# Nanobody design review: universal stress protein

The target is a universal stress protein from Actinomycetes.

Target sequence: MAGKPQTVIAGIDGSEESGNALRWAAEYVQRVGGIVHAITVWSQPVQFGYRLPTPDAELETRARNSLETITEPVKAAYPDVDIRPRLVRGQIIDEFVGLTEQADLLVLGNKGHGAFTGMMVGSVALKLVHHAKCPVLVVR

Starting nanobody, numbered sequentially: QLQLVESGGGLVQAGGSMRLSCAASGTFSVHVTGWHRQAPGKQRELVAKINSGSTYYDDSVKGRFTISRDNTKNTVYLQMNSLKVEDTAVYYCAAFTLGDFGGDYWGQGTQVTVSS

Predicted complex (target, then binder):
């Protein structure tokens, strides 16, 4: 009976693996109580050679749609769990490290989008395992 | 709950400087804290933010504005130099926090008016 409610972050990048992480976090909080913050971090990409900037509004819209695509089915499947989707603008590692100072657990998928597709652990997950300020769970 | 109170606004001539302060009840050390502004007839936009690992500035204010935090006073500052008429707006400080008191917190806003 002595457990305290948990503040859990699930990192969401639009991949099926990040959806698996969110489901794990929802099941965990369902058992122990607390809140799941489903967080996508977005920023302007860096480009070399020439500049073809995508407007911030378009990047934000893409990130919001991606976050909703992952979170809406999980919210429907776990209606009694407090799942709070959130977009955060910034650098992915810096933002999550800062957020983990407020959290009891960070939950990430094993793989994500980008150049690390097909690897055992994506580079974002690996860096967060080393730098986060709370325990990190990588869901397979 | 977290409460945010802005101060330091007012009237300033173009080219001048001004420092805004945001005092918070509670601890800022783990909060993402930022400044937004809203000019007449426009939507509120992010100006600057600070977290434990980095700062962010809108392109329109880079090199002129500096955000900083004094954890001993639970206060976040926005130093605004080389002010322009287009910087005229109501400035709001904001925080996002997780957990039991999680959510977005906004100050009441402070008016900054830059005269030519």
């Amino acid at each position: 009976m002595a457990g305290k409610p948990q503040t859990v972050i699930a990192g969401i990048d639009g991949s099926e693996e990040s959806g698996n992480a969110l489901r794990w976090a929802a099941e965990y909080v369902q058992r122990v109580g607390g809140i799941v913050h489903a967080i996508t971090v977005w920023s302007q990409p860096v480009q070399f050679g020439y500049r073809l900037p995508t407007p911030d509004a378009e990047l934000e819209t893409r990130a919001r749609n991606s976050l909703e695509t992952i979170t809406e089915p999980v919210k429907a499947a776990y209606p009694d769990v407090d799942i709070r989707p959130r977009l955060v603008r910034g650098q992915i590692i810096d933002e999550f490290v800062g957020l983990t100072e407020q959290a009891d657990l960070l939950v990430l998928g094993n793989k994500g989008h980008g150049a690390f597709t097909g690897m055992m652990v994506g580079s974002v997950a690996l860096k967060l395992v080393h730098h986060a300020k709370c325990p990190v769970l990588v869901v397979r | 709950q977290l409460q945010l109170v802005e101060s330091g606004g007012g009237l300033v001539q173009a080219g001048g400087s001004m420092r805004l302060s945001c005092a918070a009840s509670g601890t800022f050390s783990v909060h993402v804290t930022g400044w937004h502004r809203q000019a007449p007839g426009k939507q509120r936009e992010l100006v600057a933010k600070i977290n434990s690992g980095s700062t962010y500035y809108d392109d329109s204010v880079k090199g002129r504005f500096t955000i900083s935090r004094d954890n001993t006073k639970n206060t976040v500052y926005l130093q605004m130099n080389s002010l322009k008429v287009e910087d005229t707006a109501v400035y709001y400080c904001a925080a996002f926090t997780l957990g039991d008191f999680g959510g977005d917190y906004w100050g009441q806003g402070t008016q900054v008016t830059v005269s030519s």

All structures and binding effects described here are computed, not measured.

## Mutant 1

The binder's CDR3 takes two replacements, Phe96 to Ile and Asp100 to Pro. Phe96 rests against target Arg86 and Leu99, while Asp100 grazes target Ile35. Computed binding goes down, and the starting design remains the incumbent. Ile96 meets target Val88, and Pro100 lies against target Ile35. Their new backbone hydrogen bonds may not repay the lost aromatic packing.

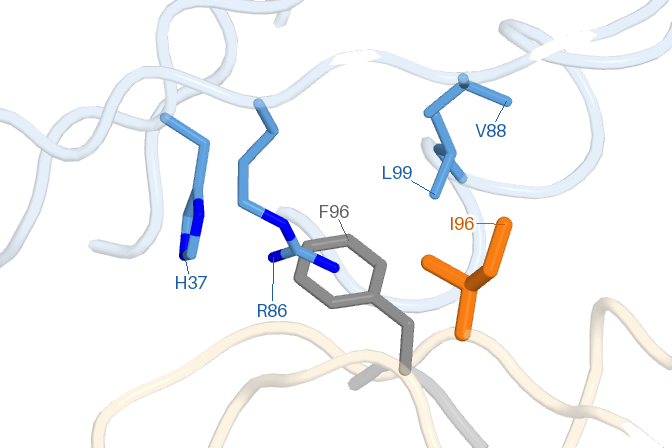
Phe96 to Ile, with the old side chain gray, the new one orange, and target Arg86, Val88 and Leu99 blue. The close-ups each come from a single predicted structure, whose polar contacts are dashed; only those that persist from model to model count as bonds in the text.

## Mutant 2

Asn51 to Lys in CDR2 accompanies Gly99 to Ser in CDR3. Asn51 hydrogen-bonds to target Glu95, and the Gly99 backbone to target His37. This mutant ranks far lower. It has no reliable binding geometry, so contacts cannot explain the drop.

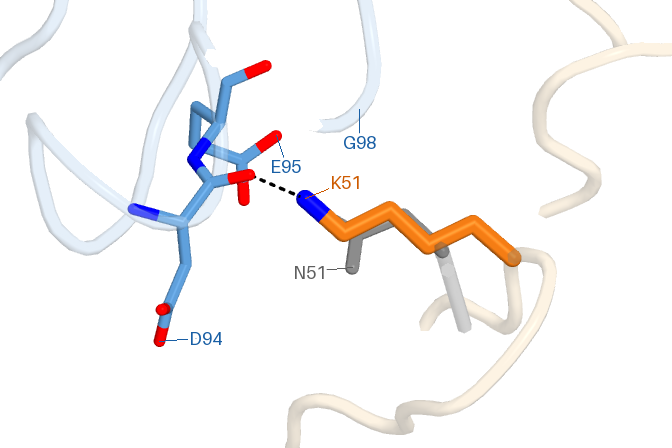
Asn51 to Lys beside target Asp94, Glu95 and Gly98.

## Mutant 3

Lys49 to Glu reverses a CDR2 charge that pairs with target Glu95 and bonds to the target's Arg89 backbone. Gly99 to Arg adds a long side chain near target His37. The pair is predicted to be advantageous and becomes the incumbent.

The nanobody shifts: Glu49 forms a salt bridge with target Arg89, Arg99 engages target Gln102, and binder His31 reaches target Glu95 and Leu99. With both an acidic and a basic target residue nearby, position 49 seems able to use either charge. Neither replacement can be credited alone.

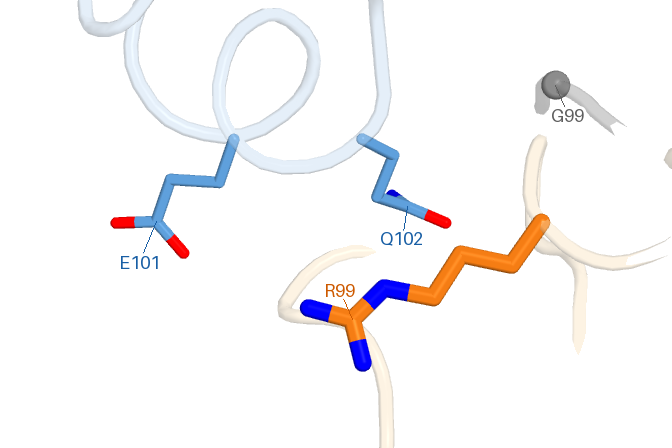
Gly99 to Arg with target Glu101 and Gln102.

## Mutant 4

Ser52 to Gly removes a CDR2 side chain lying against target Glu95. Gly102 to Pro alters CDR3 where its backbone bonds to target Arg84. Computed binding goes up, and both replacements carry forward. The Gly52 backbone now bonds to target Glu95, while Pro102 keeps the Arg84 bond and nestles against target Ile35 and Arg84. Glycine may permit a closer approach, and proline may add nonpolar contact while steadying the loop.

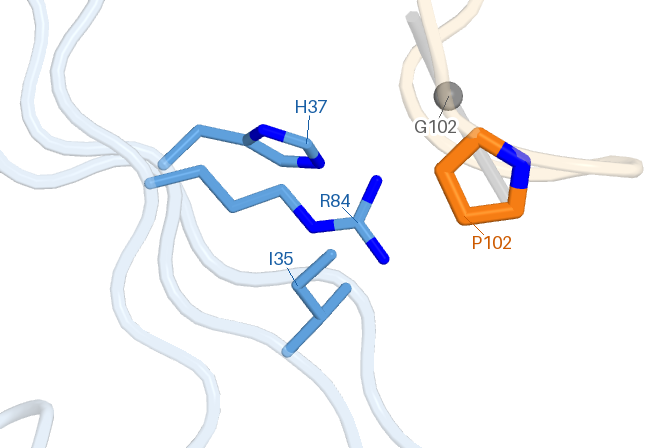
Gly102 to Pro among target Ile35, His37 and Arg84.

## Mutant 5

Asn51 to Asp and Gly52 to Asn change CDR2 neighbors that hydrogen-bond to the target's Arg89 backbone and Glu95, respectively. The result is expected to be a much weaker binder than the incumbent. No dependable pose emerges; added negative charge and bulk may fit poorly near the acidic Glu95.

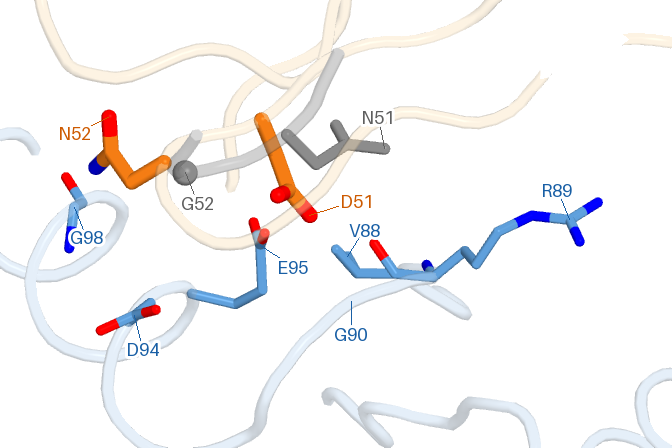
Asn51 to Asp and Gly52 to Asn near target Arg89, Asp94 and Glu95.

## Mutant 6

This mutant combines Glu49 to Gln, Ser54 to Arg and Leu98 to His. Glu49 pairs with target Arg89, and Ser54 in CDR2 skims target Gly90, Gln91 and Glu95. Leu98 in CDR3 sits among target Ile9, His37, Leu99 and Gln102. The combination is predicted to be severely damaging, and its placement is uncertain. Losing a salt bridge and putting polar histidine in a partly hydrophobic pocket could both contribute.

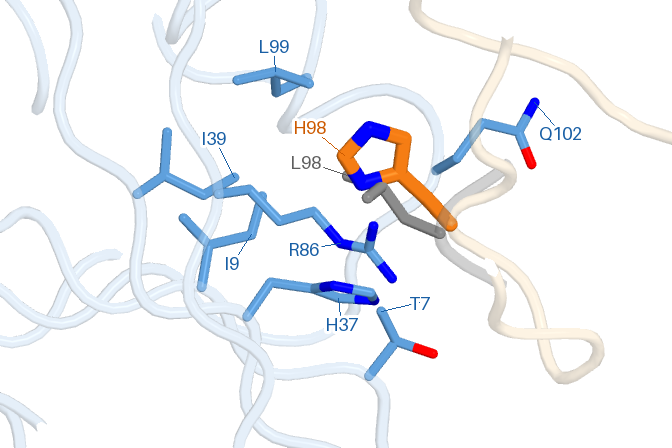
Leu98 to His amid target Ile9, His37, Leu99 and Gln102.

## Mutant 7

Val30 to Phe enlarges a CDR1 residue that brushes target Gln102, and Asp104 to Ala removes CDR3's salt bridge to target Arg86. Computed binding falls sharply. The missing charge pair is a plausible cause, but without a trustworthy pose the added ring cannot be excluded.

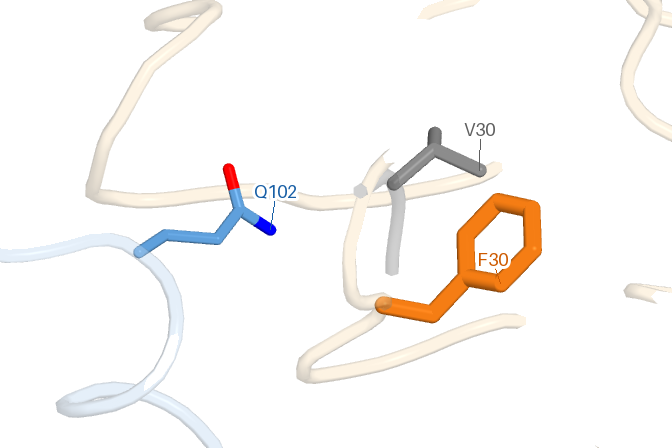
Val30 to Phe beside target Gln102.

## Mutant 8

Gly52 to Ala and Ser54 to Arg both add bulk to CDR2. The Gly52 backbone bonds to target Glu95, which Ser54 touches only lightly. The mutant ranks far below the incumbent, with no settled pose. Alanine may disfavor a turn that glycine allows, or arginine may disturb the loop's approach.

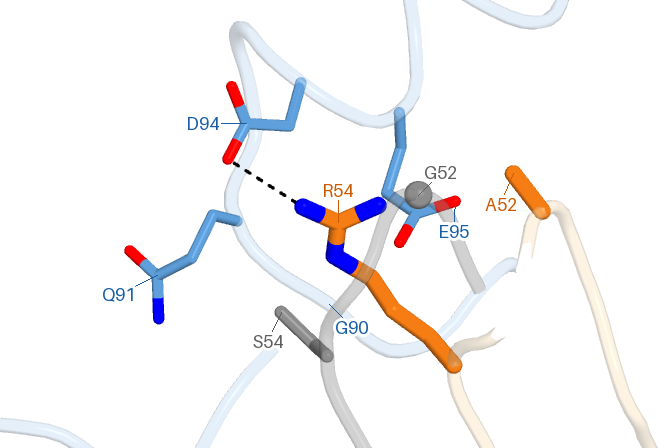
Gly52 to Ala and Ser54 to Arg near target Gly90, Gln91, Asp94 and Glu95.

## Mutant 9

Leu98 to Asp changes the residue tucked beside target Ile9 and Leu99. Arg99 to Asn shortens its neighbor, which contacts target Gln102 and Ala103 and pairs with the target's Asp104. Together they are predicted to be very harmful. The binding geometry is unresolved, though burying a carboxylate among nonpolar residues is probably costly, as is giving up the salt bridge.

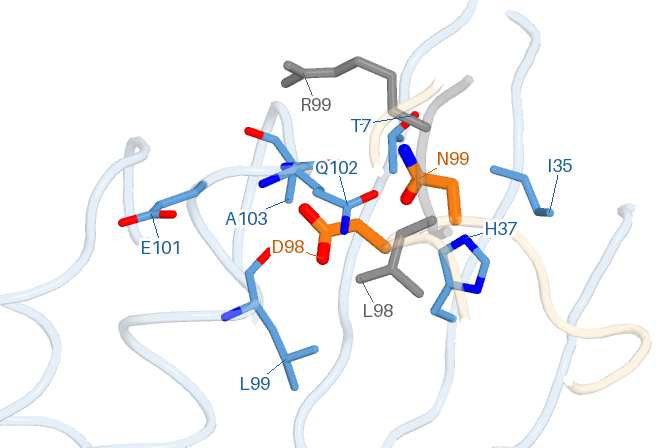
Leu98 to Asp and Arg99 to Asn with target His37, Leu99, Gln102 and Ala103.

## Mutant 10

Ser54 to Arg now accompanies Phe96 to Ile. Ser54 lies at the fringe near target Gln91, and Phe96 spans target Arg86 and Leu99. Computed binding drops steeply. Arg54 gains a salt bridge to target Asp94, but Ile96 misses target Leu99, and binder Gly52 loses its bond to target Glu95. Isoleucine also misses Leu99 in mutant 1, suggesting that it lacks the ring's reach.

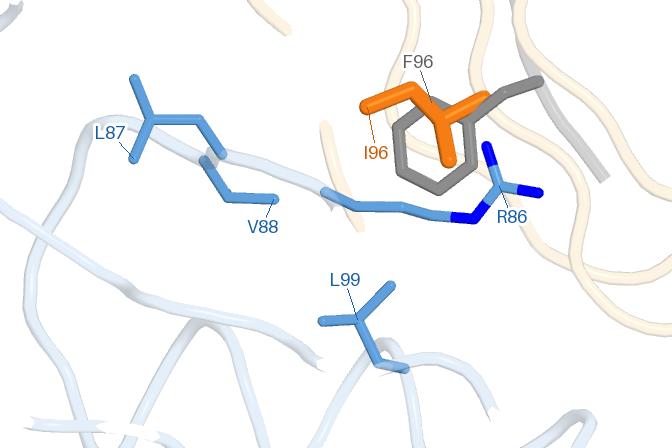
Phe96 to Ile with target Arg86, Val88 and Leu99.

## Mutant 11

Ser54 to Gly, Phe96 to Ile and Pro102 to Gly all shrink side chains. Ser54 makes little contact, Phe96 covers target Arg86 and Leu99, and Pro102 leans on target Ile35 and Arg84. A much weaker binder is expected, and no clear pose is found. Reduced packing and looser loops may be responsible.

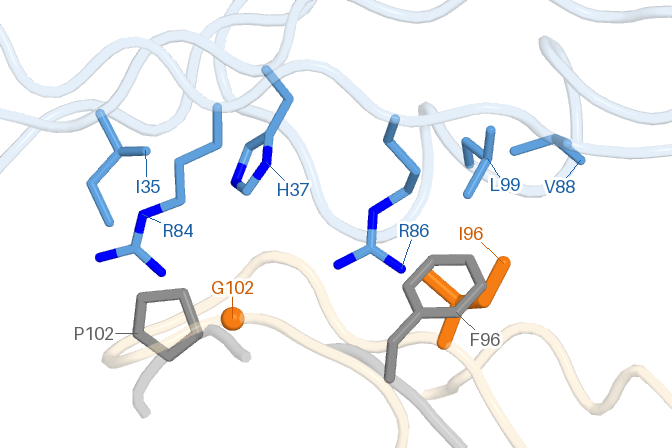
Phe96 to Ile and Pro102 to Gly near target Ile35, Arg84, Arg86 and Leu99.

## Mutant 12

The replacements are Val30 to Tyr, Glu49 to Lys and Ser54 to Gln. Val30 grazes target Gln102, Glu49 pairs with target Arg89, and Ser54 skims target Gly90, Gln91 and Glu95. This mutant ranks higher and becomes the incumbent.

In a shifted pose, Lys49 regains the target's Glu95 and Arg89 backbone, Gln54 lies against target Asp94, and the Tyr30 backbone bonds to target Gln102. Framework Leu46 also meets target Arg89. These contacts together appear to outweigh lost hydrogen bonds at binder Asn51 and Gly52, and possible repulsion between binder Glu45 and target Asp56.

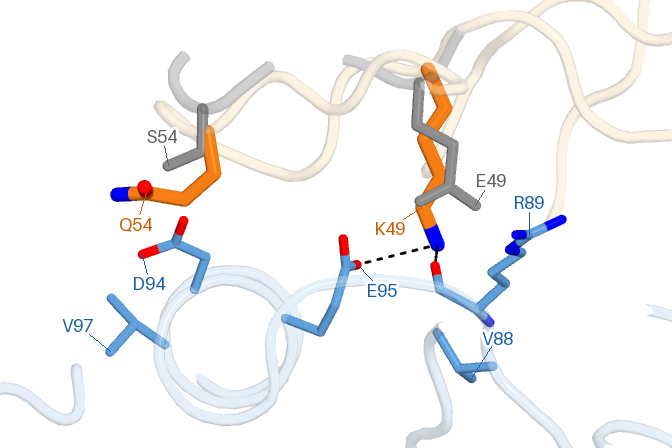
Glu49 to Lys and Ser54 to Gln with target Arg89, Asp94 and Glu95.

## Mutant 13

Phe96 to Leu removes the ring against target Arg86 and Leu99. Leu98 to Tyr adds one where leucine contacts target Ile9, His37, Ile39, Leu99 and Gln102. The exchange is predicted to be highly damaging and yields no convincing complex. Tyrosine may overfill the pocket, while Leu96 may cover too little surface.

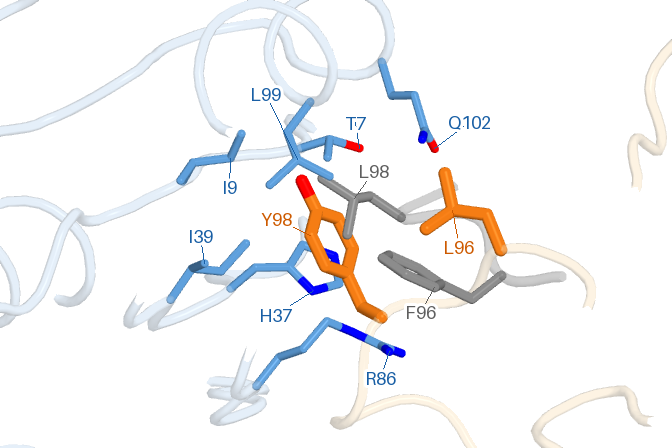
Phe96 to Leu and Leu98 to Tyr among target Ile9, His37, Arg86 and Leu99.

## Mutant 14

Tyr56 to Phe removes a CDR2 hydroxyl bonded to target Arg89. Arg99 to Pro affects contacts with target Glu101 and Gln102, and Asp104 to Tyr removes the charge paired with target Arg86. The mutant ranks far lower and cannot be placed reliably. Lost polar interactions or a constrained CDR3 could account for this.

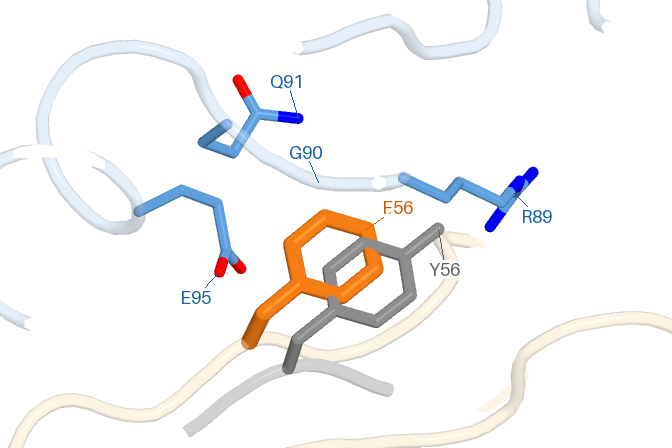
Tyr56 to Phe beside target Arg89, Gly90, Gln91 and Glu95.

## Mutant 15

Val32 to Leu lengthens a CDR1 residue just touching target Leu99 and Gln102. Phe96 to Tyr adds a hydroxyl to the ring against target Arg86 and Leu99. Computed binding goes down by a wide margin. Leu32 makes only glancing contacts, while Tyr96 retains the packing and hydrogen-bonds to target His37. The contacts do not explain so large a loss.

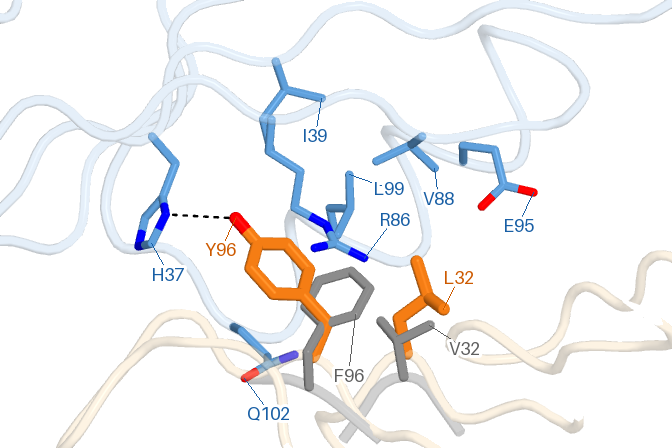
Val32 to Leu and Phe96 to Tyr with target His37, Arg86, Leu99 and Gln102.

## The best design and what the target favors

Mutant 12 is the best overall and ranks far above the start. It carries Val30 to Tyr, Ser52 to Gly, Ser54 to Gln, Gly99 to Arg and Gly102 to Pro, with Lys49 restored, and its interface is modelled with confidence.

Final sequence: QLQLVESGGGLVQAGGSMRLSCAASGTFSYHVTGWHRQAPGKQRELVAKINGGQTYYDDSVKGRFTISRDNTKNTVYLQMNSLKVEDTAVYYCAAFTLRDFPGDYWGQGTQVTVSS

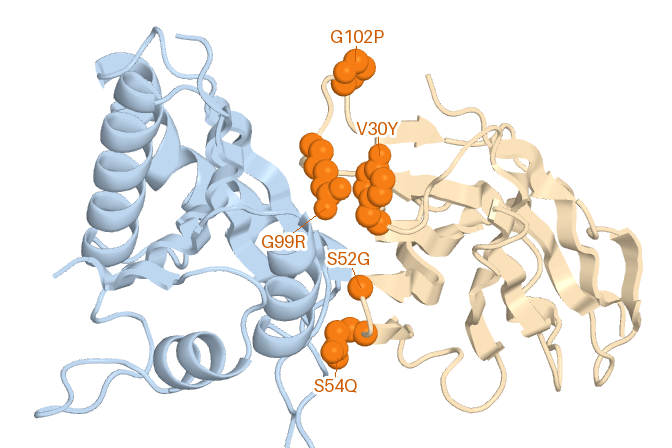
The final complex, with the target pale blue, the binder pale orange and side chains that differ from the start as orange spheres.

The predictions favor a hydrophobic CDR3 center: Phe96 across target Arg86 and Leu99, and Leu98 in the pocket around target Ile9, His37 and Ile39. Polar partners surround it, with binder Asp104 facing target Arg86, Lys49 and Asn51 facing target Glu95, and Tyr56 facing target Arg89. Glu49 is also accommodated, by pairing with Arg89. The favored combinations include binder Tyr30, flexible Gly52, neutral Gln54, long Arg99 and rigid Pro102.

The predictions argue against Ile, Leu or Tyr at binder position 96, polar or bulky residues at 98, charge at 51, arginine at 54, and removing the acid at 104. Every mutant combines replacements, so each of these single-position preferences remains an inference.